Editing a nanobody against a DUF4258 protein

The target was a DUF4258 domain-containing protein from the Parcubacteria group of bacteria, and the sequence used may be a single domain of it.

Target sequence: MAEDLPIIFSRHALLKLEHRNLTKEMVVAVITKPSYLILAGDKFHAYRRLGKLYLKVIFVRTTNVIIVLTQHFVKKVP

Starting nanobody sequence: QVQLVESGGGLVQAGDSLRLSCAASGRTLGLPLMAWFRQAPGKEREFVAAILWISTTTYYADSVRGRFTISKDNAKNTVNLRMNSLKSEDTAIYYCAAALALRDPDNIPASDFKYWGQGTQVTVSS

In silico complex, binder last:
């Protein structure tokens, strides 16, 4: 409850969800239960395995919210 | 830099509970993973529990699952370990640690952690 920050999506991320036939629920699962998570600069790169691919989500964290910037499938983690 | 300071260790009886706290300071925003490790005399440092800083997802070593609970307070930049049903084999120096990445949720080795506290002694007598 108070421990989880709300997750909001940028306009770009919302357009990419629709274009790529992805759901917000899929993205939230990557953020909360990643297979791999790294902070690169000021952006988090999270990966969750889905079959033979990974769903990659790039997001930033402020003190109050998580903002999803983009998401797409990739073949492997770094 | 990040500084980590553990507190709450002490001498307790088997079956007792104890709560450890880890205060994080410095550039702590954005660190993905916080963990507790422990080291008994003559043994290697072993993983106890970890928590994602950005969510409430937790990870536990099998030896402590169901007895220990890791939690965090993002506003205070603290991570806590509540230890219930303590056993003599839980006797160790407990270390708070932070990592720049979660690389494998099923195997969280000490070598992945960049920042370490000085440790707090927990001694469980029977």
């Amino acid at each position: 409850m108070a421990e989880d920050l709300p997750i909001i999506f940028s306009r770009h991320a919302l357009l990419k969800l629709e274009h790529r036939n992805l759901t917000k629920e899929m993205v939230v699962a990557v953020i909360t239960k990643p297979s791999y998570l790294i902070l690169a600069g000021d952006k988090f790169h999270a990966y969750r395995r889905l079959g033979k691919l990974y769903l990659k989500v790039i997001f930033v964290r402020t003190t109050n919210v998580i903002i999803v910037l983009t998401q797409h499938f990739v073949k492997k983690v770094p | 830099q990040v500084q980590l300071v553990e507190s709450g260790g002490g001498l307790v009886q088997a079956g007792d509970s104890l709560r450890l706290s880890c205060a994080a300071s410095g550039r702590t925003l954005g660190l993905p993973l916080m963990a507790w490790f422990r080291q008994a005399p003559g043994k290697e440092r072993e993983f106890v529990a970890a928590i994602l800083w950005i969510s409430t997802t937790t990870y536990y070593a099998d030896s402590v699952r169901g007895r220990f609970t890791i939690s965090k307070d993002n506003a205070k930049n603290t991570v806590n370990l509540r230890m219930n049903s303590l056993k003599s084999e839980d006797t160790a120096i407990y270390y708070c640690a932070a990592a720049l990445a979660l690389r494998d949720p099923d195997n969280i080795p000490a070598s992945d952690f960049k920042y370490w506290g000085q440790g707090t002694q927990v001694t469980v007598s029977s």

The site took in the target's N-terminal loop (Ala2 to Leu5), a helix end (Ile31 and Thr32), and the loop and strand that follow (Lys33 to Leu39). Beside them lay a largely hydrophobic patch around Phe44 and Phe59, bordered by Arg61. The nanobody reached this surface with its binding loops, CDR1, CDR2 and CDR3. Residues are numbered sequentially along each chain, not by an antibody scheme.

All structures and changes in binding described here were computed, and none was measured. Each design added one nanobody edit to the best design so far and was compared with it.

Design 1. Gly30→Ser, in CDR1, came out level with the starting nanobody in the prediction and was not kept. Glycine had only grazed the target's Leu39 and Phe44, and serine grazed Leu39 alone. Its hydroxyl found no hydrogen-bond partner on the target.

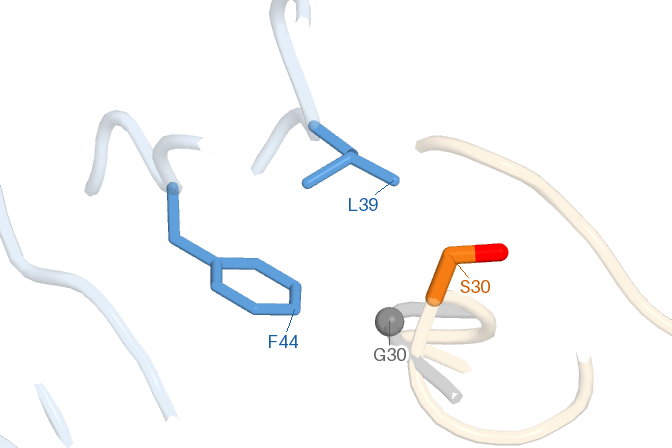
Gly30→Ser near the target's Leu39 and Phe44, with the old side chain in gray, the new one in orange and target residues in blue. Here and below, any dashes link polar atoms that lie close in one sampled model; the text follows the consensus of the predictions, so the two can differ.

Design 2. Thr56→Asn, in CDR2, left the prediction about where it was. Threonine had rested against the target's Glu3 and hydrogen-bonded to Asp4 through both backbone and side chain. Asparagine retained only a hydrogen bond to Asp4, which may have been enough at this end of the chain. Threonine stayed.

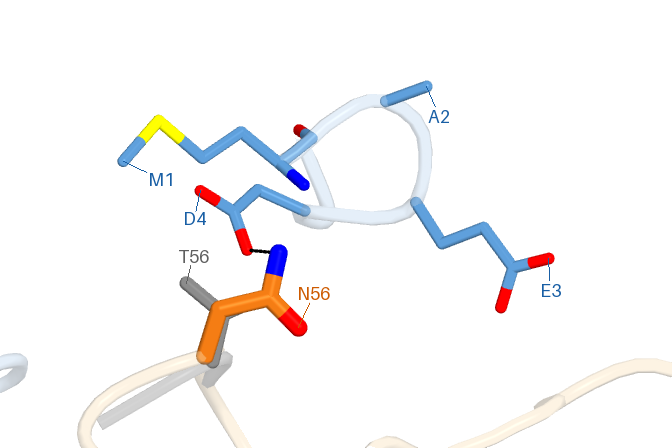
Thr56→Asn beside the target's Met1, Ala2, Glu3 and Asp4.

Design 3. With Leu29→Tyr, in CDR1, the design was neither ahead nor behind in the prediction. Both side chains merely brushed the target's Arg61 and Thr63, so the ring added no real contact, and leucine was retained.

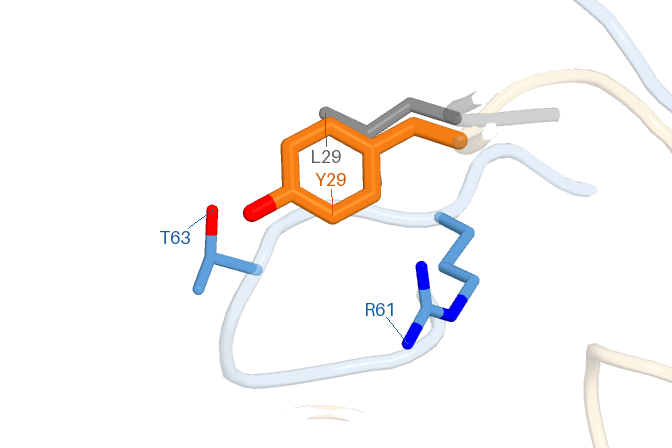
Leu29→Tyr with the target's Arg61 and Thr63.

Design 4. Ile54→Thr, in CDR2, came out far ahead in the prediction and became the best design so far. Isoleucine had packed against the target's Phe44, Phe59 and Arg61. Threonine, also branched but smaller and more polar, kept the phenylalanine contacts and let go of Arg61. Meanwhile the nanobody's Thr56 gained packing against the target's Ala2 and Asp4, suggesting that a smaller residue at 54 let the whole loop settle more closely.

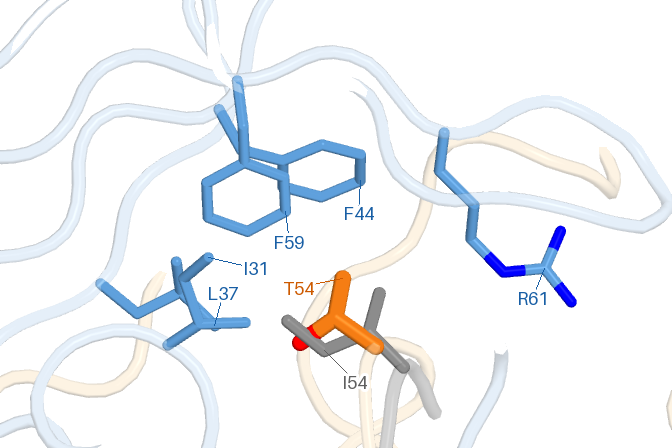
Ile54→Thr among the target's Ile31, Leu37, Phe44, Phe59 and Arg61.

Design 5. Thr57→Asn, in CDR2, fell far behind the best design so far in the prediction and was dropped. Threonine had hydrogen-bonded to the backbone of the target's Thr32, whereas asparagine only skimmed Thr32 and Lys33. Hydrogen bonds depend on distance and angle, so one polar residue need not substitute for another, and the missing bond was the likely cost.

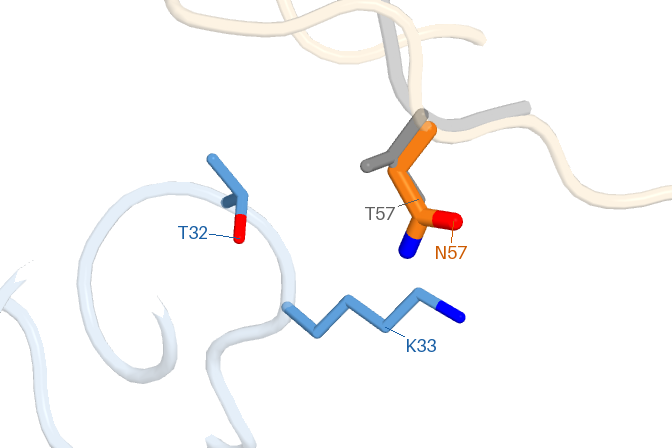
Thr57→Asn next to the target's Thr32 and Lys33.

Design 6. Thr54→Phe put the design far behind in the prediction, so threonine remained. The ring kept the contacts with the target's Phe44 and Phe59 and also reached Ile31, Leu37, Arg61 and Ile66. Although an aromatic group suits such neighbors chemically, its bulk may have kept CDR2 from seating well. Touching more of the target did not mean better predicted binding.

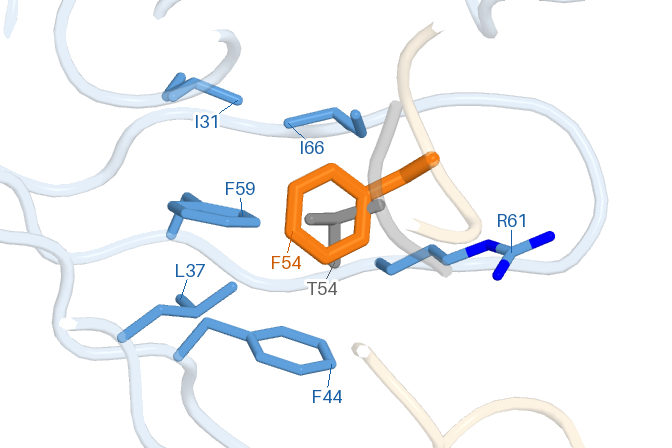
Thr54→Phe amid the target's Ile31, Leu37, Phe44, Phe59, Arg61 and Ile66.

Design 7. Leu102→Ile, in CDR3, came out far behind in the prediction and was discarded. Leucine's backbone had hydrogen-bonded to that of the target's Leu37, but with isoleucine the complex could not be modelled reliably. Branching next to the backbone might have disturbed the pairing, though there were no trustworthy contacts to test that idea.

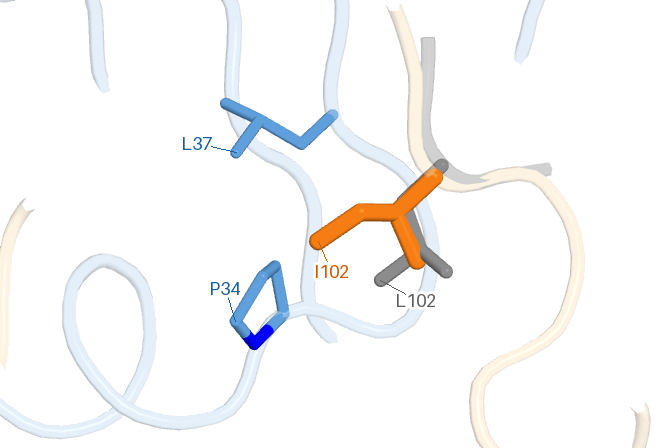
Leu102→Ile by the target's Pro34 and Leu37.

Design 8. Thr54→Trp ended up behind in the prediction and was set aside. Beyond the target's Phe44 and Phe59, tryptophan packed against Leu5, Ile31, Leu37 and Ile66, and hydrogen-bonded to the backbones of Leu5 and Ile31. However, the nanobody's Thr56 lost its packing and a hydrogen bond with Asp4. Bulk again seemed to unsettle the loop, with the new bonds perhaps making the setback smaller than phenylalanine's.

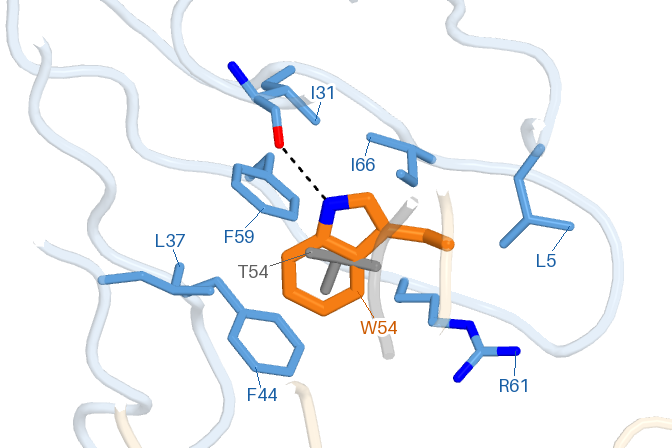
Thr54→Trp with the target's Leu5, Ile31, Leu37, Phe44, Phe59, Arg61 and Ile66.

Design 9. Leu100→His, in CDR3, came out ahead in the prediction and joined Thr54 in the best design so far. Both residues made the same backbone-to-backbone hydrogen bond with the target's Leu39. The only new contact lay elsewhere, between the nanobody's Leu52 and the target's Leu37. A small shift in the loops was possible, but the contacts did not clearly explain the gain.

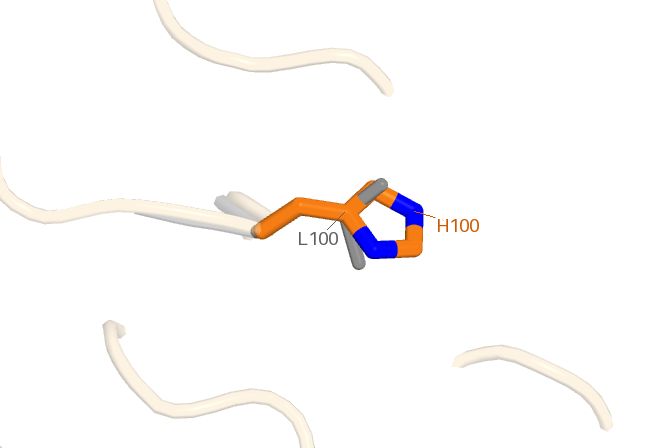
Leu100→His, with no target residue close enough to be drawn.

Design 10. Pro32→Ala, in CDR1, moved the design ahead in the prediction and was carried forward with Thr54 and His100. Proline had by then been packing against the target's Leu37, Leu39 and Phe44, while alanine touched only Leu37. The nanobody's Ser55 gained a hydrogen bond to the backbone of the target's Thr32, and His100 now packed against Leu39, although Leu52 lost its contact with Leu37. Removing the rigid ring may have given the neighboring loops room to fit.

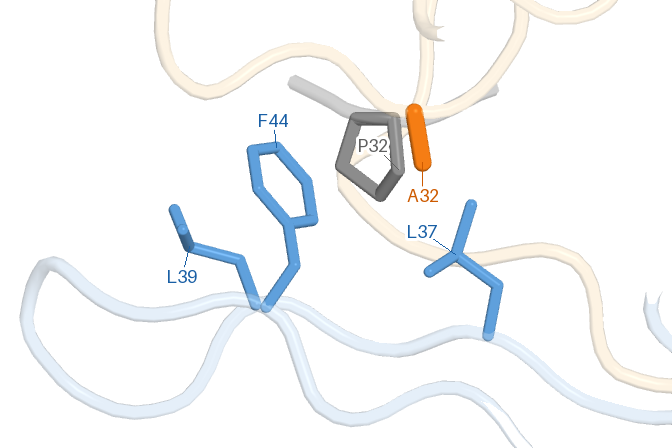
Pro32→Ala facing the target's Leu37, Leu39 and Phe44.

Design 11. Ala101→Leu, in CDR3, drew level with the best design so far in the prediction and was not adopted. Leucine lay against the target's Ile38, as alanine had, while the nanobody's Arg103 lost its hydrogen bond to Tyr36. Any benefit from the larger hydrophobic group may have been offset by that loss.

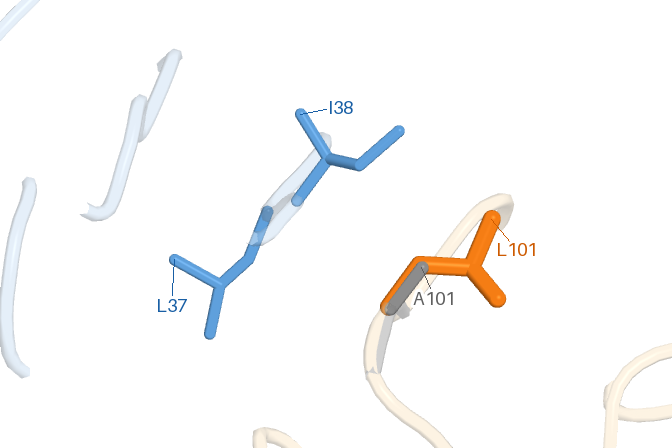
Ala101→Leu alongside the target's Leu37 and Ile38.

Design 12. Gly30→Phe made no appreciable difference to the prediction, and glycine stayed. The ring replaced glycine's glancing contacts with packing against the target's Leu39 and Asp42. This position seemed to lie at the rim of the interface, where there was room for bulk but little reward for it.

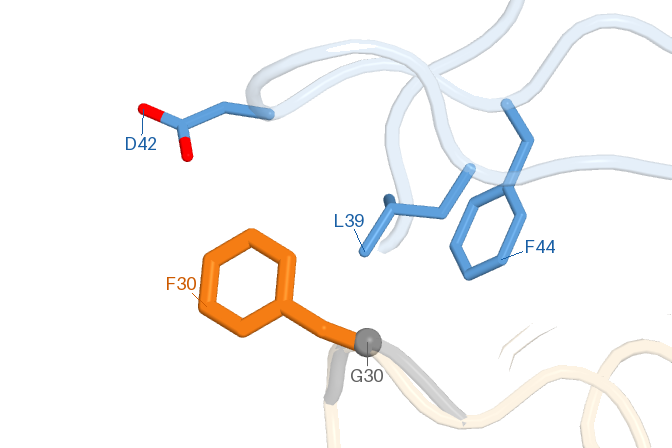
Gly30→Phe near the target's Leu39, Asp42 and Phe44.

Design 13. Ser55→Asp, in CDR2, landed far behind in the prediction and was rejected. Aspartate still touched the target's Thr32 but lost serine's hydrogen bond to its backbone. The nanobody's Thr56 also lost its packing against Glu3 and its backbone bond to Asp4, and Thr57 came away from Lys33. A charged carboxylate cannot donate a hydrogen bond as a hydroxyl does, and repulsion from the acidic Glu3 and Asp4 probably added to the disruption.

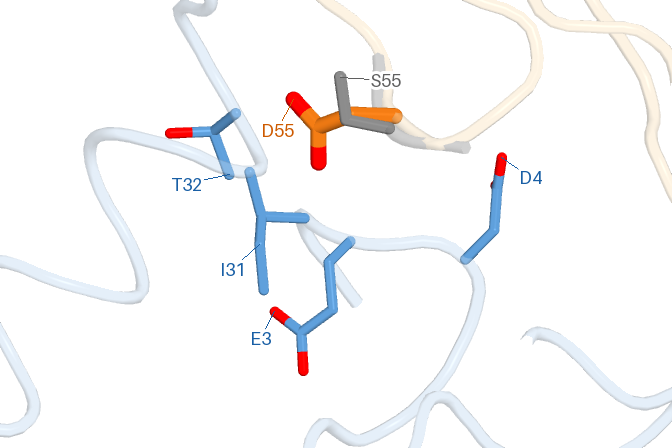
Ser55→Asp with the target's Glu3, Asp4, Ile31 and Thr32.

Design 14. For Gly30→Asp, the prediction was essentially unchanged, and the edit was left out. Aspartate packed against the target's Leu39, which glycine had barely reached. Serine, phenylalanine and aspartate had now all matched glycine, consistent with an exposed position that contributed little.

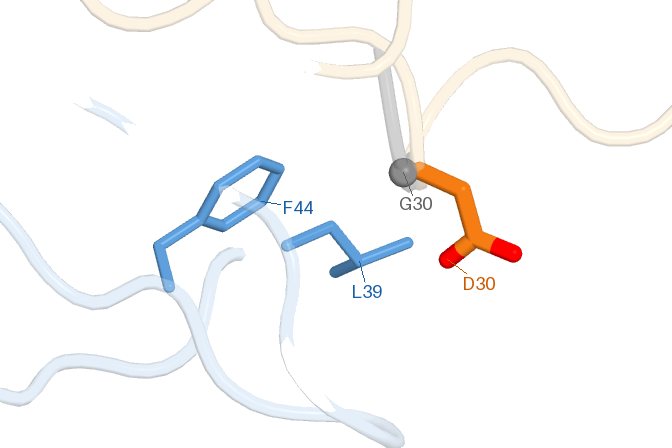
Gly30→Asp beside the target's Leu39 and Phe44.

Design 15. Thr57→Tyr finished even with the best design so far in the prediction, so threonine was kept. Tyrosine gave up the hydrogen bond to the backbone of the target's Thr32, but formed one with Lys33 and preserved the packing against that residue. Asparagine had offered no such replacement, which suggested that this position needed a firm hold on either Thr32 or Lys33.

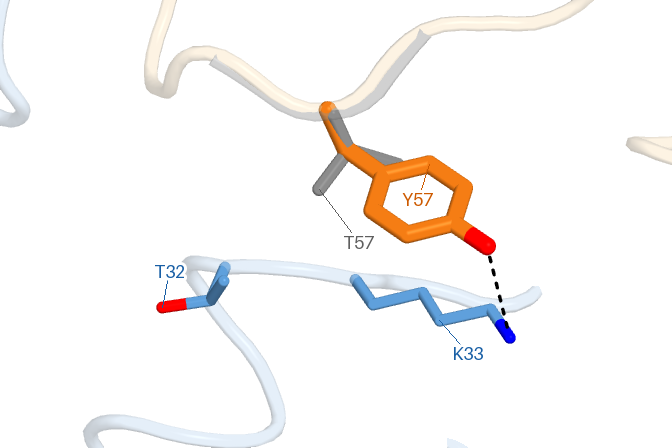
Thr57→Tyr at the target's Thr32 and Lys33.

Design 16. Leu102→Glu came out far behind in the prediction and went no further. The backbone hydrogen bond to the target's Leu37 survived, so the contacts did not account for the loss. One possibility was the cost of placing a charge near the nonpolar Pro34 and Leu37 without a partner.

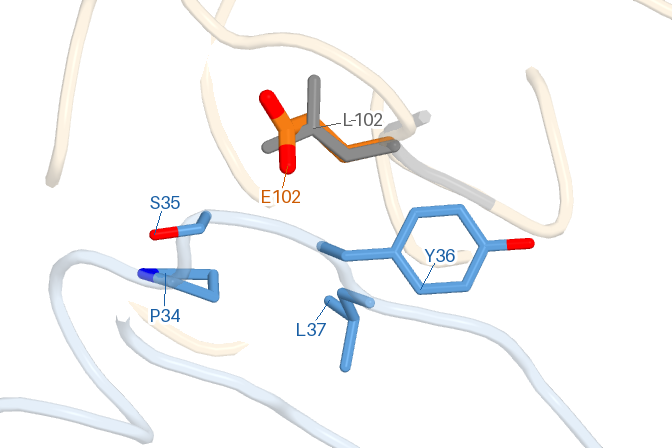
Leu102→Glu along the target's Pro34, Ser35, Tyr36 and Leu37.

Design 17. Leu102→Phe held level in the prediction and did not replace leucine. It preserved the backbone bond to the target's Leu37 and added packing against Pro34, while the nanobody's Lys72 came near the similarly charged Arg61 of the target. These effects may have cancelled. Taken with isoleucine and glutamate, the result suggested a preference for a hydrophobic side chain that does not branch at its first carbon.

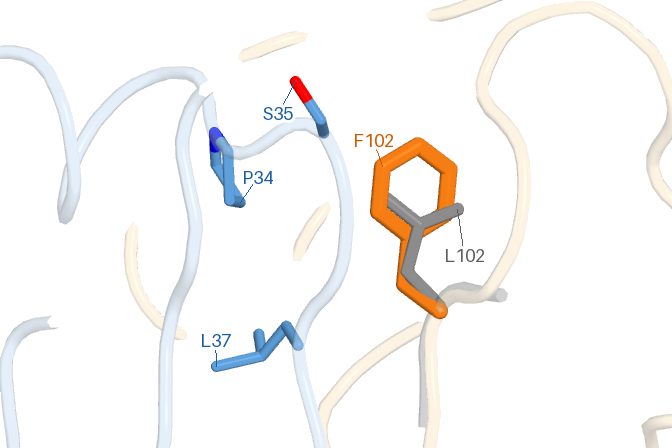
Leu102→Phe by the target's Pro34, Ser35 and Leu37.

Design 18. Pro105→Thr, in CDR3, came out neither ahead nor behind in the prediction, and proline stayed. Both residues rested against the target's Ser35, so this contact apparently did not depend on proline's ring.

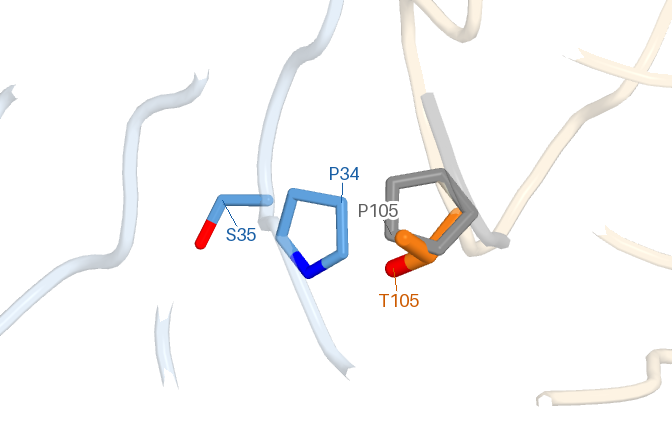
Pro105→Thr next to the target's Pro34 and Ser35.

The best design overall was design 10, carrying Pro32→Ala/Ile54→Thr/Leu100→His. It came out far ahead of the starting nanobody in the prediction, and its interface was modelled with confidence.

Final nanobody sequence: QVQLVESGGGLVQAGDSLRLSCAASGRTLGLALMAWFRQAPGKEREFVAAILWTSTTTYYADSVRGRFTISKDNAKNTVNLRMNSLKSEDTAIYYCAAAHALRDPDNIPASDFKYWGQGTQVTVSS

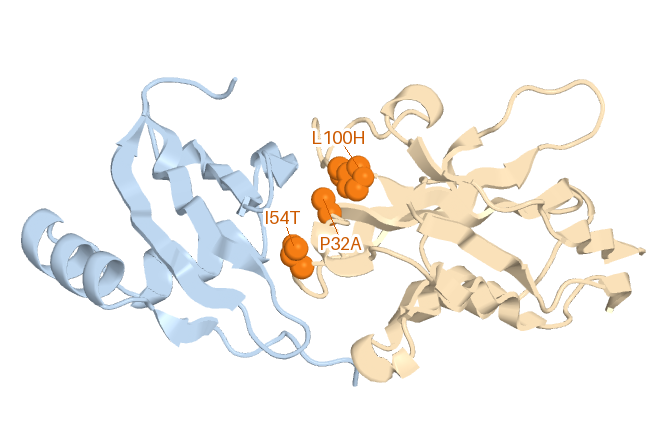
The final complex, with the target in pale blue, the nanobody in pale orange and the side chains that differ from the start as orange spheres.

The predictions favored a binder that held this target with both CDR3 and CDR2. In CDR3, the backbones of His100 and Leu102 paired with the target's Leu39 and Leu37, while Ala101 met Ile38 and Arg103 met Tyr36. Histidine was preferred to leucine at 100, and leucine or phenylalanine suited 102.

In CDR2, the predictions favored compact, uncharged polar residues: threonine at 54 against the target's Phe44 and Phe59, serine at 55 bonding to the backbone of Thr32, and threonine or asparagine at 56 bonding to Asp4. Position 57 did best with threonine or tyrosine, which could hydrogen-bond to Thr32 or Lys33. In CDR1, a small alanine was preferred to proline at 32, against the target's Leu37.

Nanobody positions 29, 30, 101 and 105 tolerated the edits tried but gained nothing. The choices to avoid, by these predictions, were aromatic bulk at 54, aspartate at 55, asparagine at 57, and isoleucine or glutamate at 102.